# Fitting a minibinder to a Treponema DUF6998 protein

How does a small protein cover an oily surface that has charges along its rim? This site, on a DUF6998 domain-containing protein from an unclassified Treponema, mixes aromatic and aliphatic side chains with glutamates and exposed loop backbone. Burying the hydrocarbon pays, but polar groups stripped of water need new partners.

Target: MIRAYLENKGFPIVPFDTQITAQGLARNLTVVTNNKGINMEFNFDFLVSLWKKYNNASYLLTSAMGGTANEVGEFAEILVGKYYNAEQLPASNKSADLKTKDGRLIQVKSRKIDRLKTTSLNVIRSWDFDILVVVLFDKEGNILKAIEIDSRTAEKLSSPNKYQNGKILTTNHELLNNKNSKDITQDLQNILDNKDSITKNALENNTTITCFDIV

Starting 63-residue minibinder: MSRRDALGRRKYRFTLRRGDRVVTVTARARSRERLDFYTKLMVVNAAEVFGSRDFTVTPRAIP

A model of the two together, with the target as the first chain:
Amino acid sequence: MIRAYLENKGFPIVPFDTQITAQGLARNLTVVTNNKGINMEFNFDFLVSLWKKYNNASYLLTSAMGGTANEVGEFAEILVGKYYNAEQLPASNKSADLKTKDGRLIQVKSRKIDRLKTTSLNVIRSWDFDILVVVLFDKEGNILKAIEIDSRTAEKLSSPNKYQNGKILTTNHELLNNKNSKDITQDLQNILDNKDSITKNALENNTTITCFDIV
Amino acid sequence: MSRRDALGRRKYRFTLRRGDRVVTVTARARSRERLDFYTKLMVVNAAEVFGSRDFTVTPRAIP
Repeated sequence: MIRAYLENKGFPIVPFDTQITAQGLARNLTVVTNNKGINMEFNFDFLVSLWKKYNNASYLLTSAMGGTANEVGEFAEILVGKYYNAEQLPASNKSADLKTKDGRLIQVKSRKIDRLKTTSLNVIRSWDFDILVVVLFDKEGNILKAIEIDSRTAEKLSSPNKYQNGKILTTNHELLNNKNSKDITQDLQNILDNKDSITKNALENNTTITCFDIV
Repeated sequence: MSRRDALGRRKYRFTLRRGDRVVTVTARARSRERLDFYTKLMVVNAAEVFGSRDFTVTPRAIP
């Protein structure tokens, strides 16, 4: 039986069996005794490993954790931030998610879809940013399609929505294959697969927390 | 008494517990939405680490 809690609100958790892979045999070194466990910072490589496990988890486990979470958008912001080596802006910022070292402001939009198809992105209410990045994930959490495009061109391709007080982009051919769009699909996928030199350096310095049974 | 850093992030300790077995992970989250995302990841991690569905995951803000 799985019971998972958020401190502010509990979600109903449907009991079921989780398939634990043989990768659990790589019992990584973790010390757990009477509050003496290893306390490690949550790094990017650990995040990516958990993102992959999350996308392969059974539907009942992931649906029981539903609610208000927007895990696809949160992961996309972190991934794009890694790609640009960008600073994450405060959550209160309404115009942008990231800022590059040379001062460019980036907004990230994302969706998880089964196959490449036209879908609506979440409303954009402020265009005070330089670059839009769109990331479309497949159901396994790999990059199905990703592009970067300038804010001005993206706004021209968007449609007003007065009920949401903003503009909506769709992932149609005009957006994804615009002459001003740069395809970054493989660049982002390489980061997930640890084939980028930036990613390789981070992996060499990272550690993984796992639990030994220390009864 | 937790404090936000210069980027508006709070530090959290996730406690993954099954009986007497305890694993902790520390992360900084800029928002409730990021915290909820990390909590979901910790649930999946705990299920794999413990090899069981009988566990708790508890985030707590820390200094």

The binder began with its helix against the target's helices and its second strand along a target loop. All structures and outcomes here were computed, and none came from an assay. Each variant was compared with its parent, the best design up to that point.

## Arg21Ile, Thr24Ala, Val25Tyr and Phe50Leu

Following these swaps, the binder was predicted to bind about as tightly as the parent, which stayed. On the strand, Ala24 lost threonine's hydrogen bond to the target's Ile38 backbone, while Tyr25 traded target Phe42 for Leu29. Gains and losses may have cancelled.

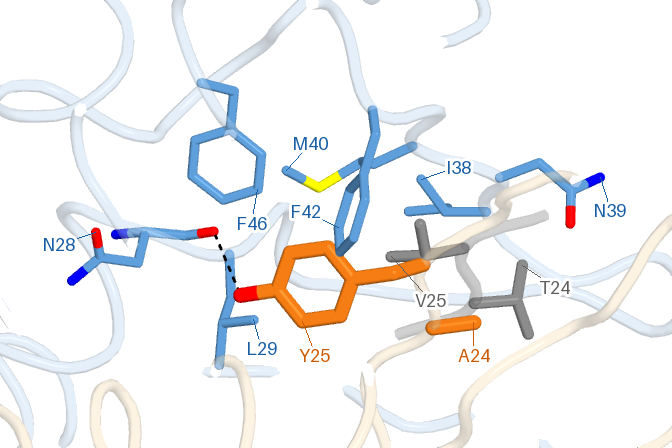
Val25Tyr and Thr24Ala near target Leu29, Ile38, Phe42 and Phe46, with old side chains gray, new ones orange and target residues blue. Throughout, dashed lines are the polar contacts of just the one model drawn; some don't hold up in repeat predictions, and the text doesn't count them.

## Thr26Phe, Arg28Ile, Arg32Val and Asp36Phe

When these swaps were introduced, predicted binding declined sharply, and no reliable pose emerged. The binder's Thr26 had hydrogen-bonded to target Asn39 and paired its backbone with Met40 and Phe42. A bulky ring might disrupt that pairing, though the other swaps could share the blame.

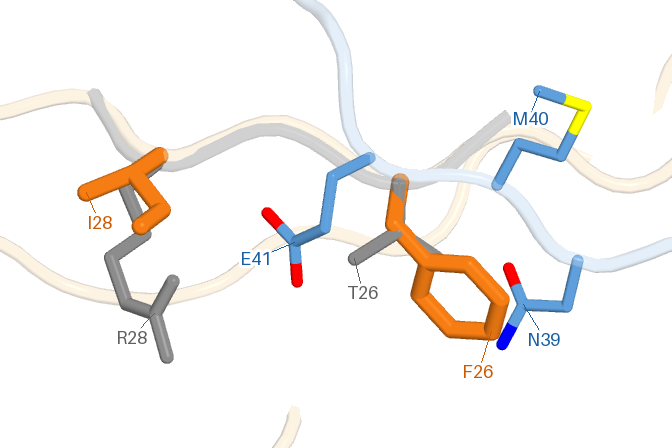
Thr26Phe and Arg28Ile, laid onto the parent's pose, near target Asn39, Met40 and Glu41.

## Thr24Gln, Ala27Val, Phe37His and Asn45Met

The computed outcome was a large loss of binding, with no dependable placement. The helix's Phe37 had nestled among target Leu47, Trp51, Glu71, Glu74 and Phe75. Polar histidine may suit that largely oily pocket poorly, but it was not tested alone.

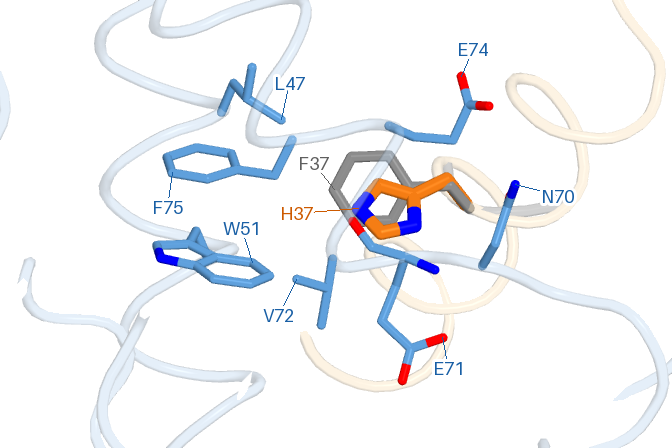
Phe37His, laid onto the parent's pose, near target Leu47, Trp51 and Phe75.

## Thr26Lys, Arg32His, Leu41Tyr and Val57Leu

With these swaps, the modelled binder bound far less readily and found no convincing pose. Besides replacing Thr26 on the strand, they put a large ring where the helix's Leu41 had rested against target Leu50 and Tyr54. Crowding there is one possible cause.

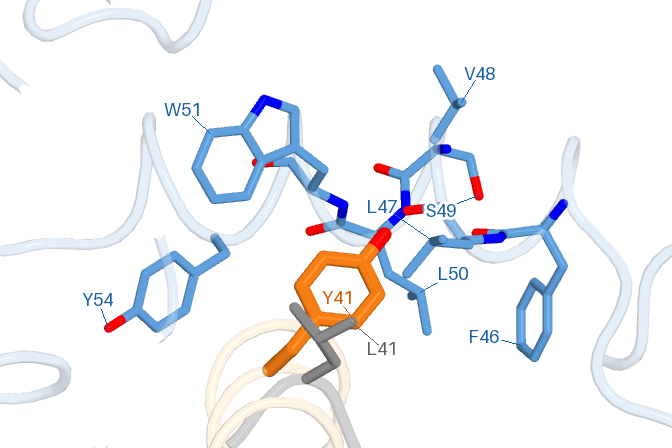
Leu41Tyr, laid onto the parent's pose, near target Leu47, Leu50 and Tyr54.

## Leu41Asn and Phe50Met

This variant was predicted to underperform the parent badly, and its position was uncertain. The binder's Phe50 had made no lasting target contact, so suspicion falls on Asn41, whose amide would face a greasy patch.

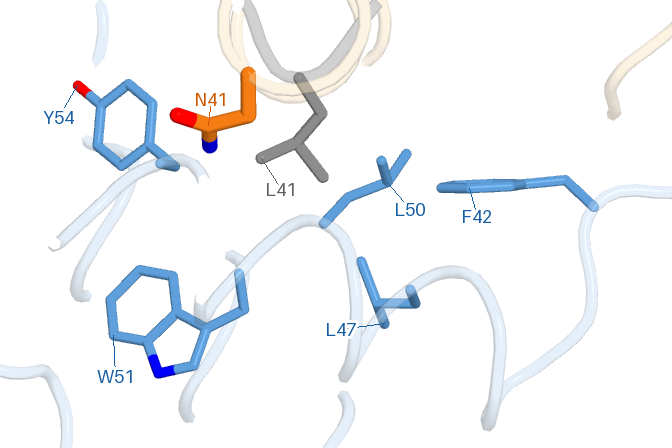
Leu41Asn, laid onto the parent's pose, near target Leu47, Leu50 and Tyr54.

## Arg30Lys and Asn45Tyr

Following this pair, the binder was expected to bind much more tightly, and it became the parent. In a loop, Lys30 kept arginine's salt bridge to target Glu77 and its hydrogen bond to the Leu89 backbone, but lost the bridge to Asp97.

On the helix, Asn45 had touched target Leu50, whereas Tyr45 also reached Phe46. As the pose shifted, binder Val25 met target Met40, and binder Met42 met target Phe46. Better hydrophobic coverage is a plausible explanation, although neither swap was isolated.

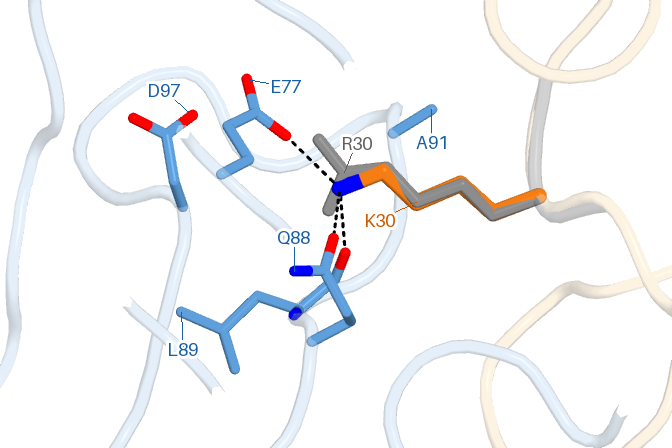
Arg30Lys, with the old binder laid onto the new pose, near target Glu77, Leu89 and Asp97.

## Arg28Tyr and Tyr38Phe

When these swaps entered the parent, predicted binding held steady, and neither was kept. The helix's Phe38 still lay against target Phe42 and Ile78, exchanging Leu47 for Ile214, so the hydroxyl seemed dispensable. The strand's Tyr28 only grazed the target.

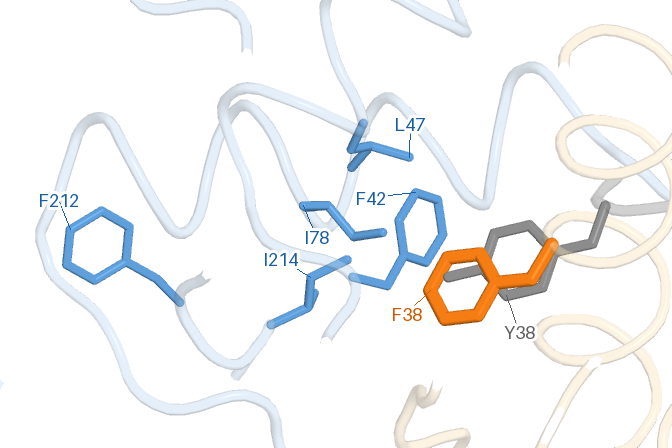
Tyr38Phe near target Phe42, Leu47, Ile78 and Ile214.

## Leu7Asn, Arg32Asp, Leu41Ile and Arg53Glu

The outcome was a predicted gain in binding, and all these swaps were carried forward. Ile41 retained leucine's contacts with target Leu50 and Tyr54 and added Leu47, consistent with a snugger hydrophobic fit. In the loops, Glu53 gave up arginine's contacts with target Gly24, Ser58 and Leu61 for a backbone hydrogen bond to Met1, and Asn7 loosened its contact with target Glu87. Asp32 had no stable partner. The credit cannot be divided.

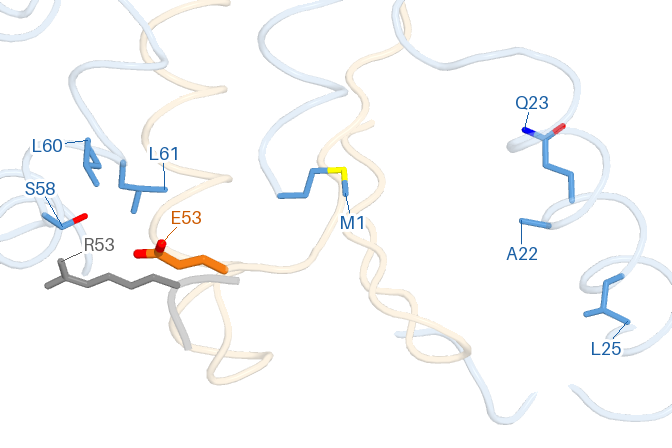
Arg53Glu near target Met1, Ser58 and Leu61.

## Phe55Leu

With Phe55Leu, the modelled binder bound as before, and the parent stayed. Either side chain at this loop position merely brushed the start of the target chain, so probably little was at stake.

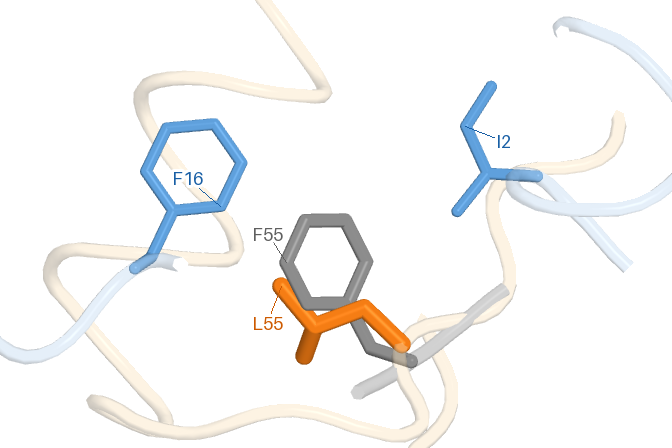
Phe55Leu, with the old binder laid onto the new pose, near target Ile2 and Phe16.

## Arg21Gln, Ala27Tyr, Ser31Tyr and Lys40Ala

This variant fell far short of the parent in predicted binding, without a credible pose. The helix's Lys40 had laid its hydrocarbon stem against target Tyr54 and Met65 while forming a salt bridge with Glu71. Alanine can do neither, and Tyr27 may also have crowded target Phe42.

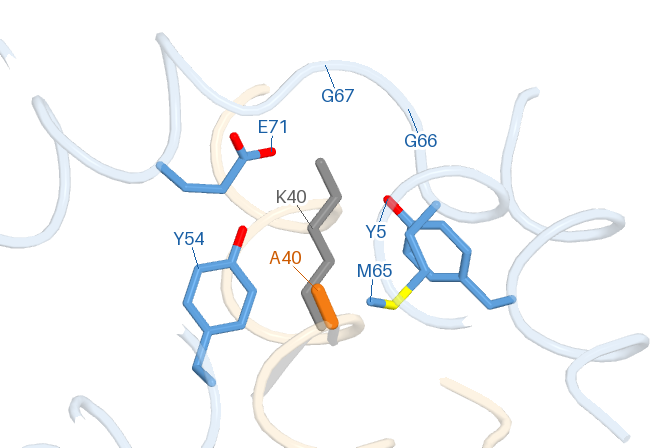
Lys40Ala, laid onto the parent's pose, near target Tyr54, Met65 and Glu71.

## Lys40Arg

Following Lys40Arg, the binder was predicted to bind as tightly as the parent, which was retained. Arginine kept the contacts with target Tyr54 and Met65 and hydrogen-bonded to the backbone of Gly66 instead of Gly67. The Glu71 salt bridge disappeared, suggesting that a long side chain with a hydrogen-bonding tip was enough.

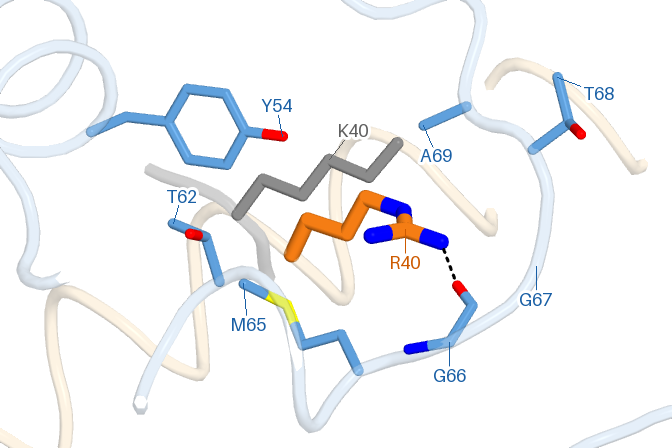
Lys40Arg near target Tyr54, Met65 and Gly66.

## Phe37Leu

When Phe37Leu was introduced, computed binding collapsed and the pose became unreliable. This time the position was tested alone. Leucine is oily too, so the pocket lined by target Leu47, Trp51 and Phe75 apparently needed phenylalanine's size and flat aromatic shape.

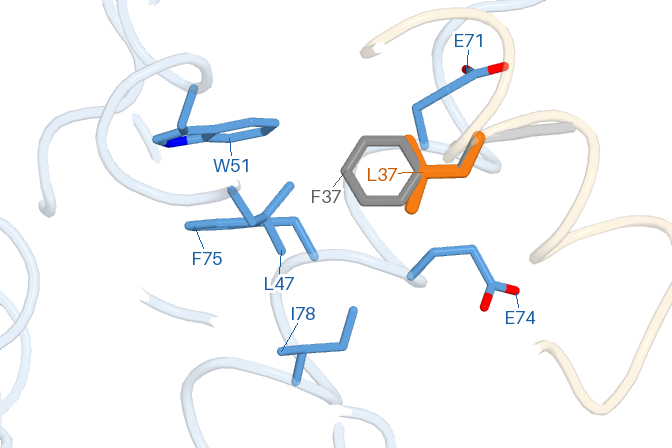
Phe37Leu, laid onto the parent's pose, near target Leu47, Trp51 and Phe75.

## Thr26Asp, Arg28His, Phe37Lys and Phe55Leu

The predicted outcome was a steep loss of binding, with no trustworthy pose. Phe55Leu alone had been harmless. Lys37 would bring a charge into the ring's pocket, probably at a cost that nearby target glutamates could not repay, though the strand swaps may also have hurt.

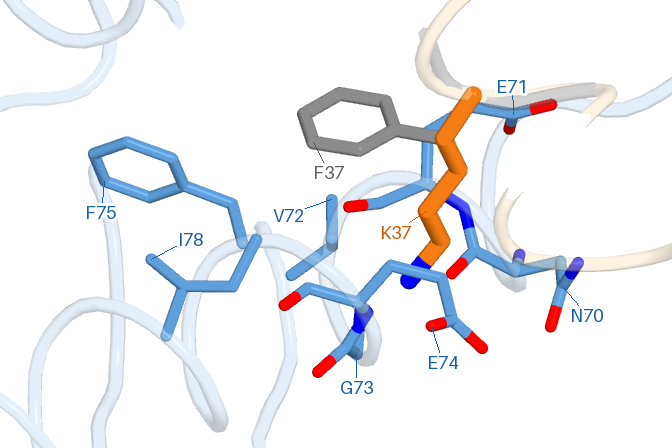
Phe37Lys, laid onto the parent's pose, near target Glu71, Glu74 and Phe75.

## Arg21Met, Arg28Lys, Phe37Trp and Lys40Met

With these swaps, the binder was expected to bind far less readily, and it could not be placed with confidence. Tryptophan may be too large for the pocket beside target Trp51, while Met40 lacks lysine's charged tip. Either could account for the result.

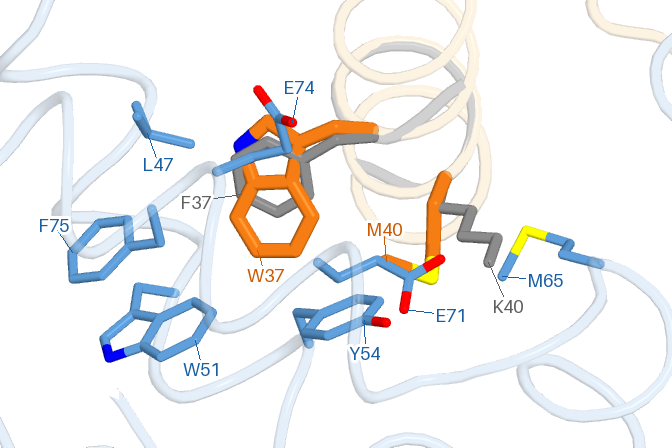
Phe37Trp and Lys40Met, laid onto the parent's pose, near target Trp51, Tyr54 and Glu71.

## Glu33Ala

The binder carrying Glu33Ala outperformed the parent in predicted binding and replaced it. On the helix, Glu33 had leaned against target Asn70, whereas alanine only skimmed Glu74. In the shifted pose, the binder's Phe37 also reached target Tyr54. Removing bulk, and a negative charge near target glutamates, may have let the helix settle.

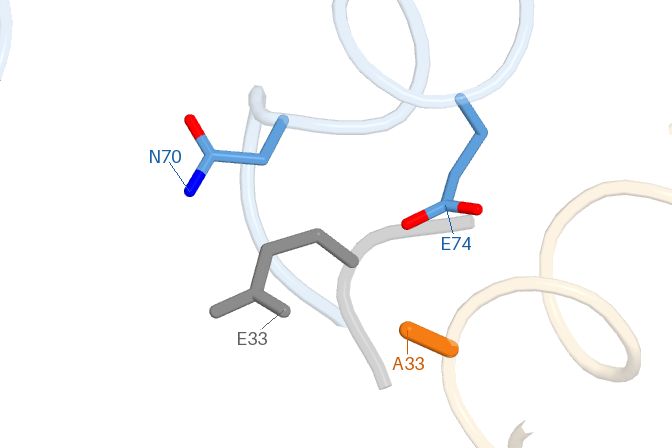
Glu33Ala near target Asn70 and Glu74.

## Ala33Arg and Tyr45Phe

Following these swaps, the binder was predicted to bind less tightly, so the parent stayed. Arg33 met target Asn70, as glutamate had, and binder Lys40 lost its contacts with target Tyr54 and Gly66. Phe45 kept target Met40, Phe46 and Leu50 but traded Ile209 for Leu25.

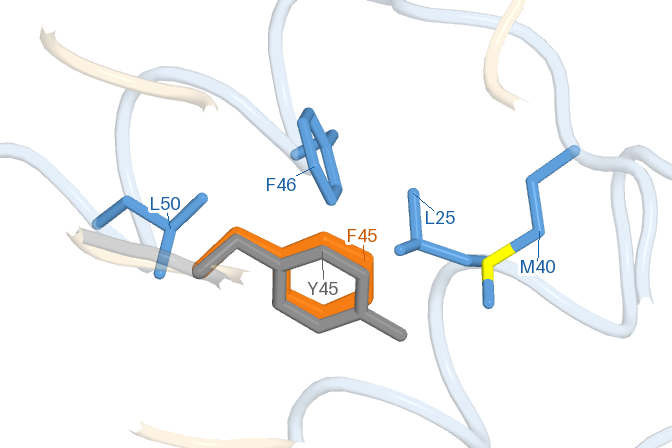
Tyr45Phe, with the old binder laid onto the new pose, near target Met40, Phe46 and Leu50.

## Tyr45Phe

When Tyr45Phe was introduced alone, predicted binding held steady, and the parent remained. The ring still covered target Met40, Phe46 and Leu50 without its hydroxyl. That points to Ala33Arg as the cause of the preceding loss: long side chains of either charge seemed less welcome there than alanine.

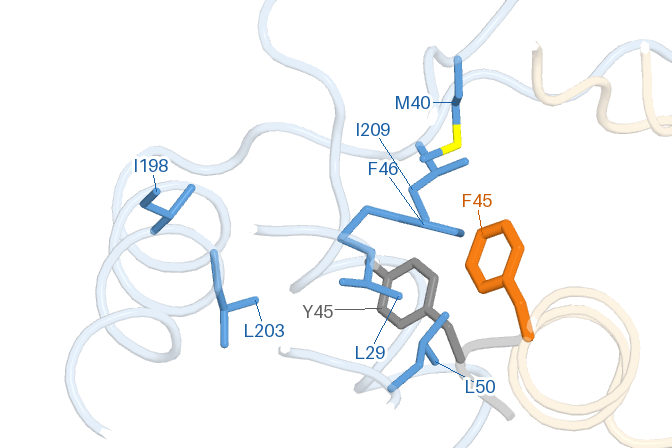
Tyr45Phe near target Leu29, Met40, Phe46 and Leu50.

## What this target wants from a binder

The best design combined Leu7Asn, Arg30Lys, Arg32Asp, Glu33Ala, Leu41Ile, Asn45Tyr and Arg53Glu. It was predicted to bind far better than the start, with a confidently modelled interface.

Final sequence: MSRRDANGRRKYRFTLRRGDRVVTVTARAKSDARLDFYTKIMVVYAAEVFGSEDFTVTPRAIP

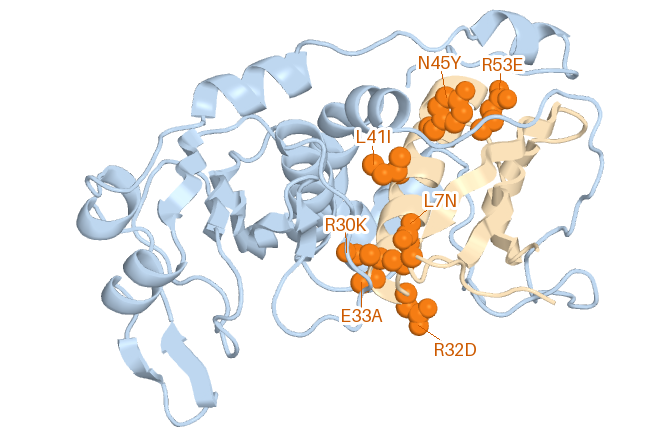
The final complex, with the target pale blue, the binder pale orange and side chains changed from the start as orange spheres.

The predictions favored a hydrophobic helix face anchored by Phe37 beside target Trp51 and Phe75. They also favored an aliphatic residue at binder position 41, against target Leu47, Leu50 and Tyr54, and either phenylalanine or tyrosine at 38 and 45.

At the rim, the favored design kept Lys30 and Arg34 paired with target Glu77, and either lysine or arginine served at binder position 40. Its strand, through Thr24 and Thr26, hydrogen-bonded to the target loop around Met40.

The predictions argued most clearly against replacing Phe37 and against a long, charged side chain at binder position 33. More tentatively, since these swaps were only tried in combination, they argued against replacing Thr26, removing the basic residue at 40, or putting a polar or bulky residue at 41.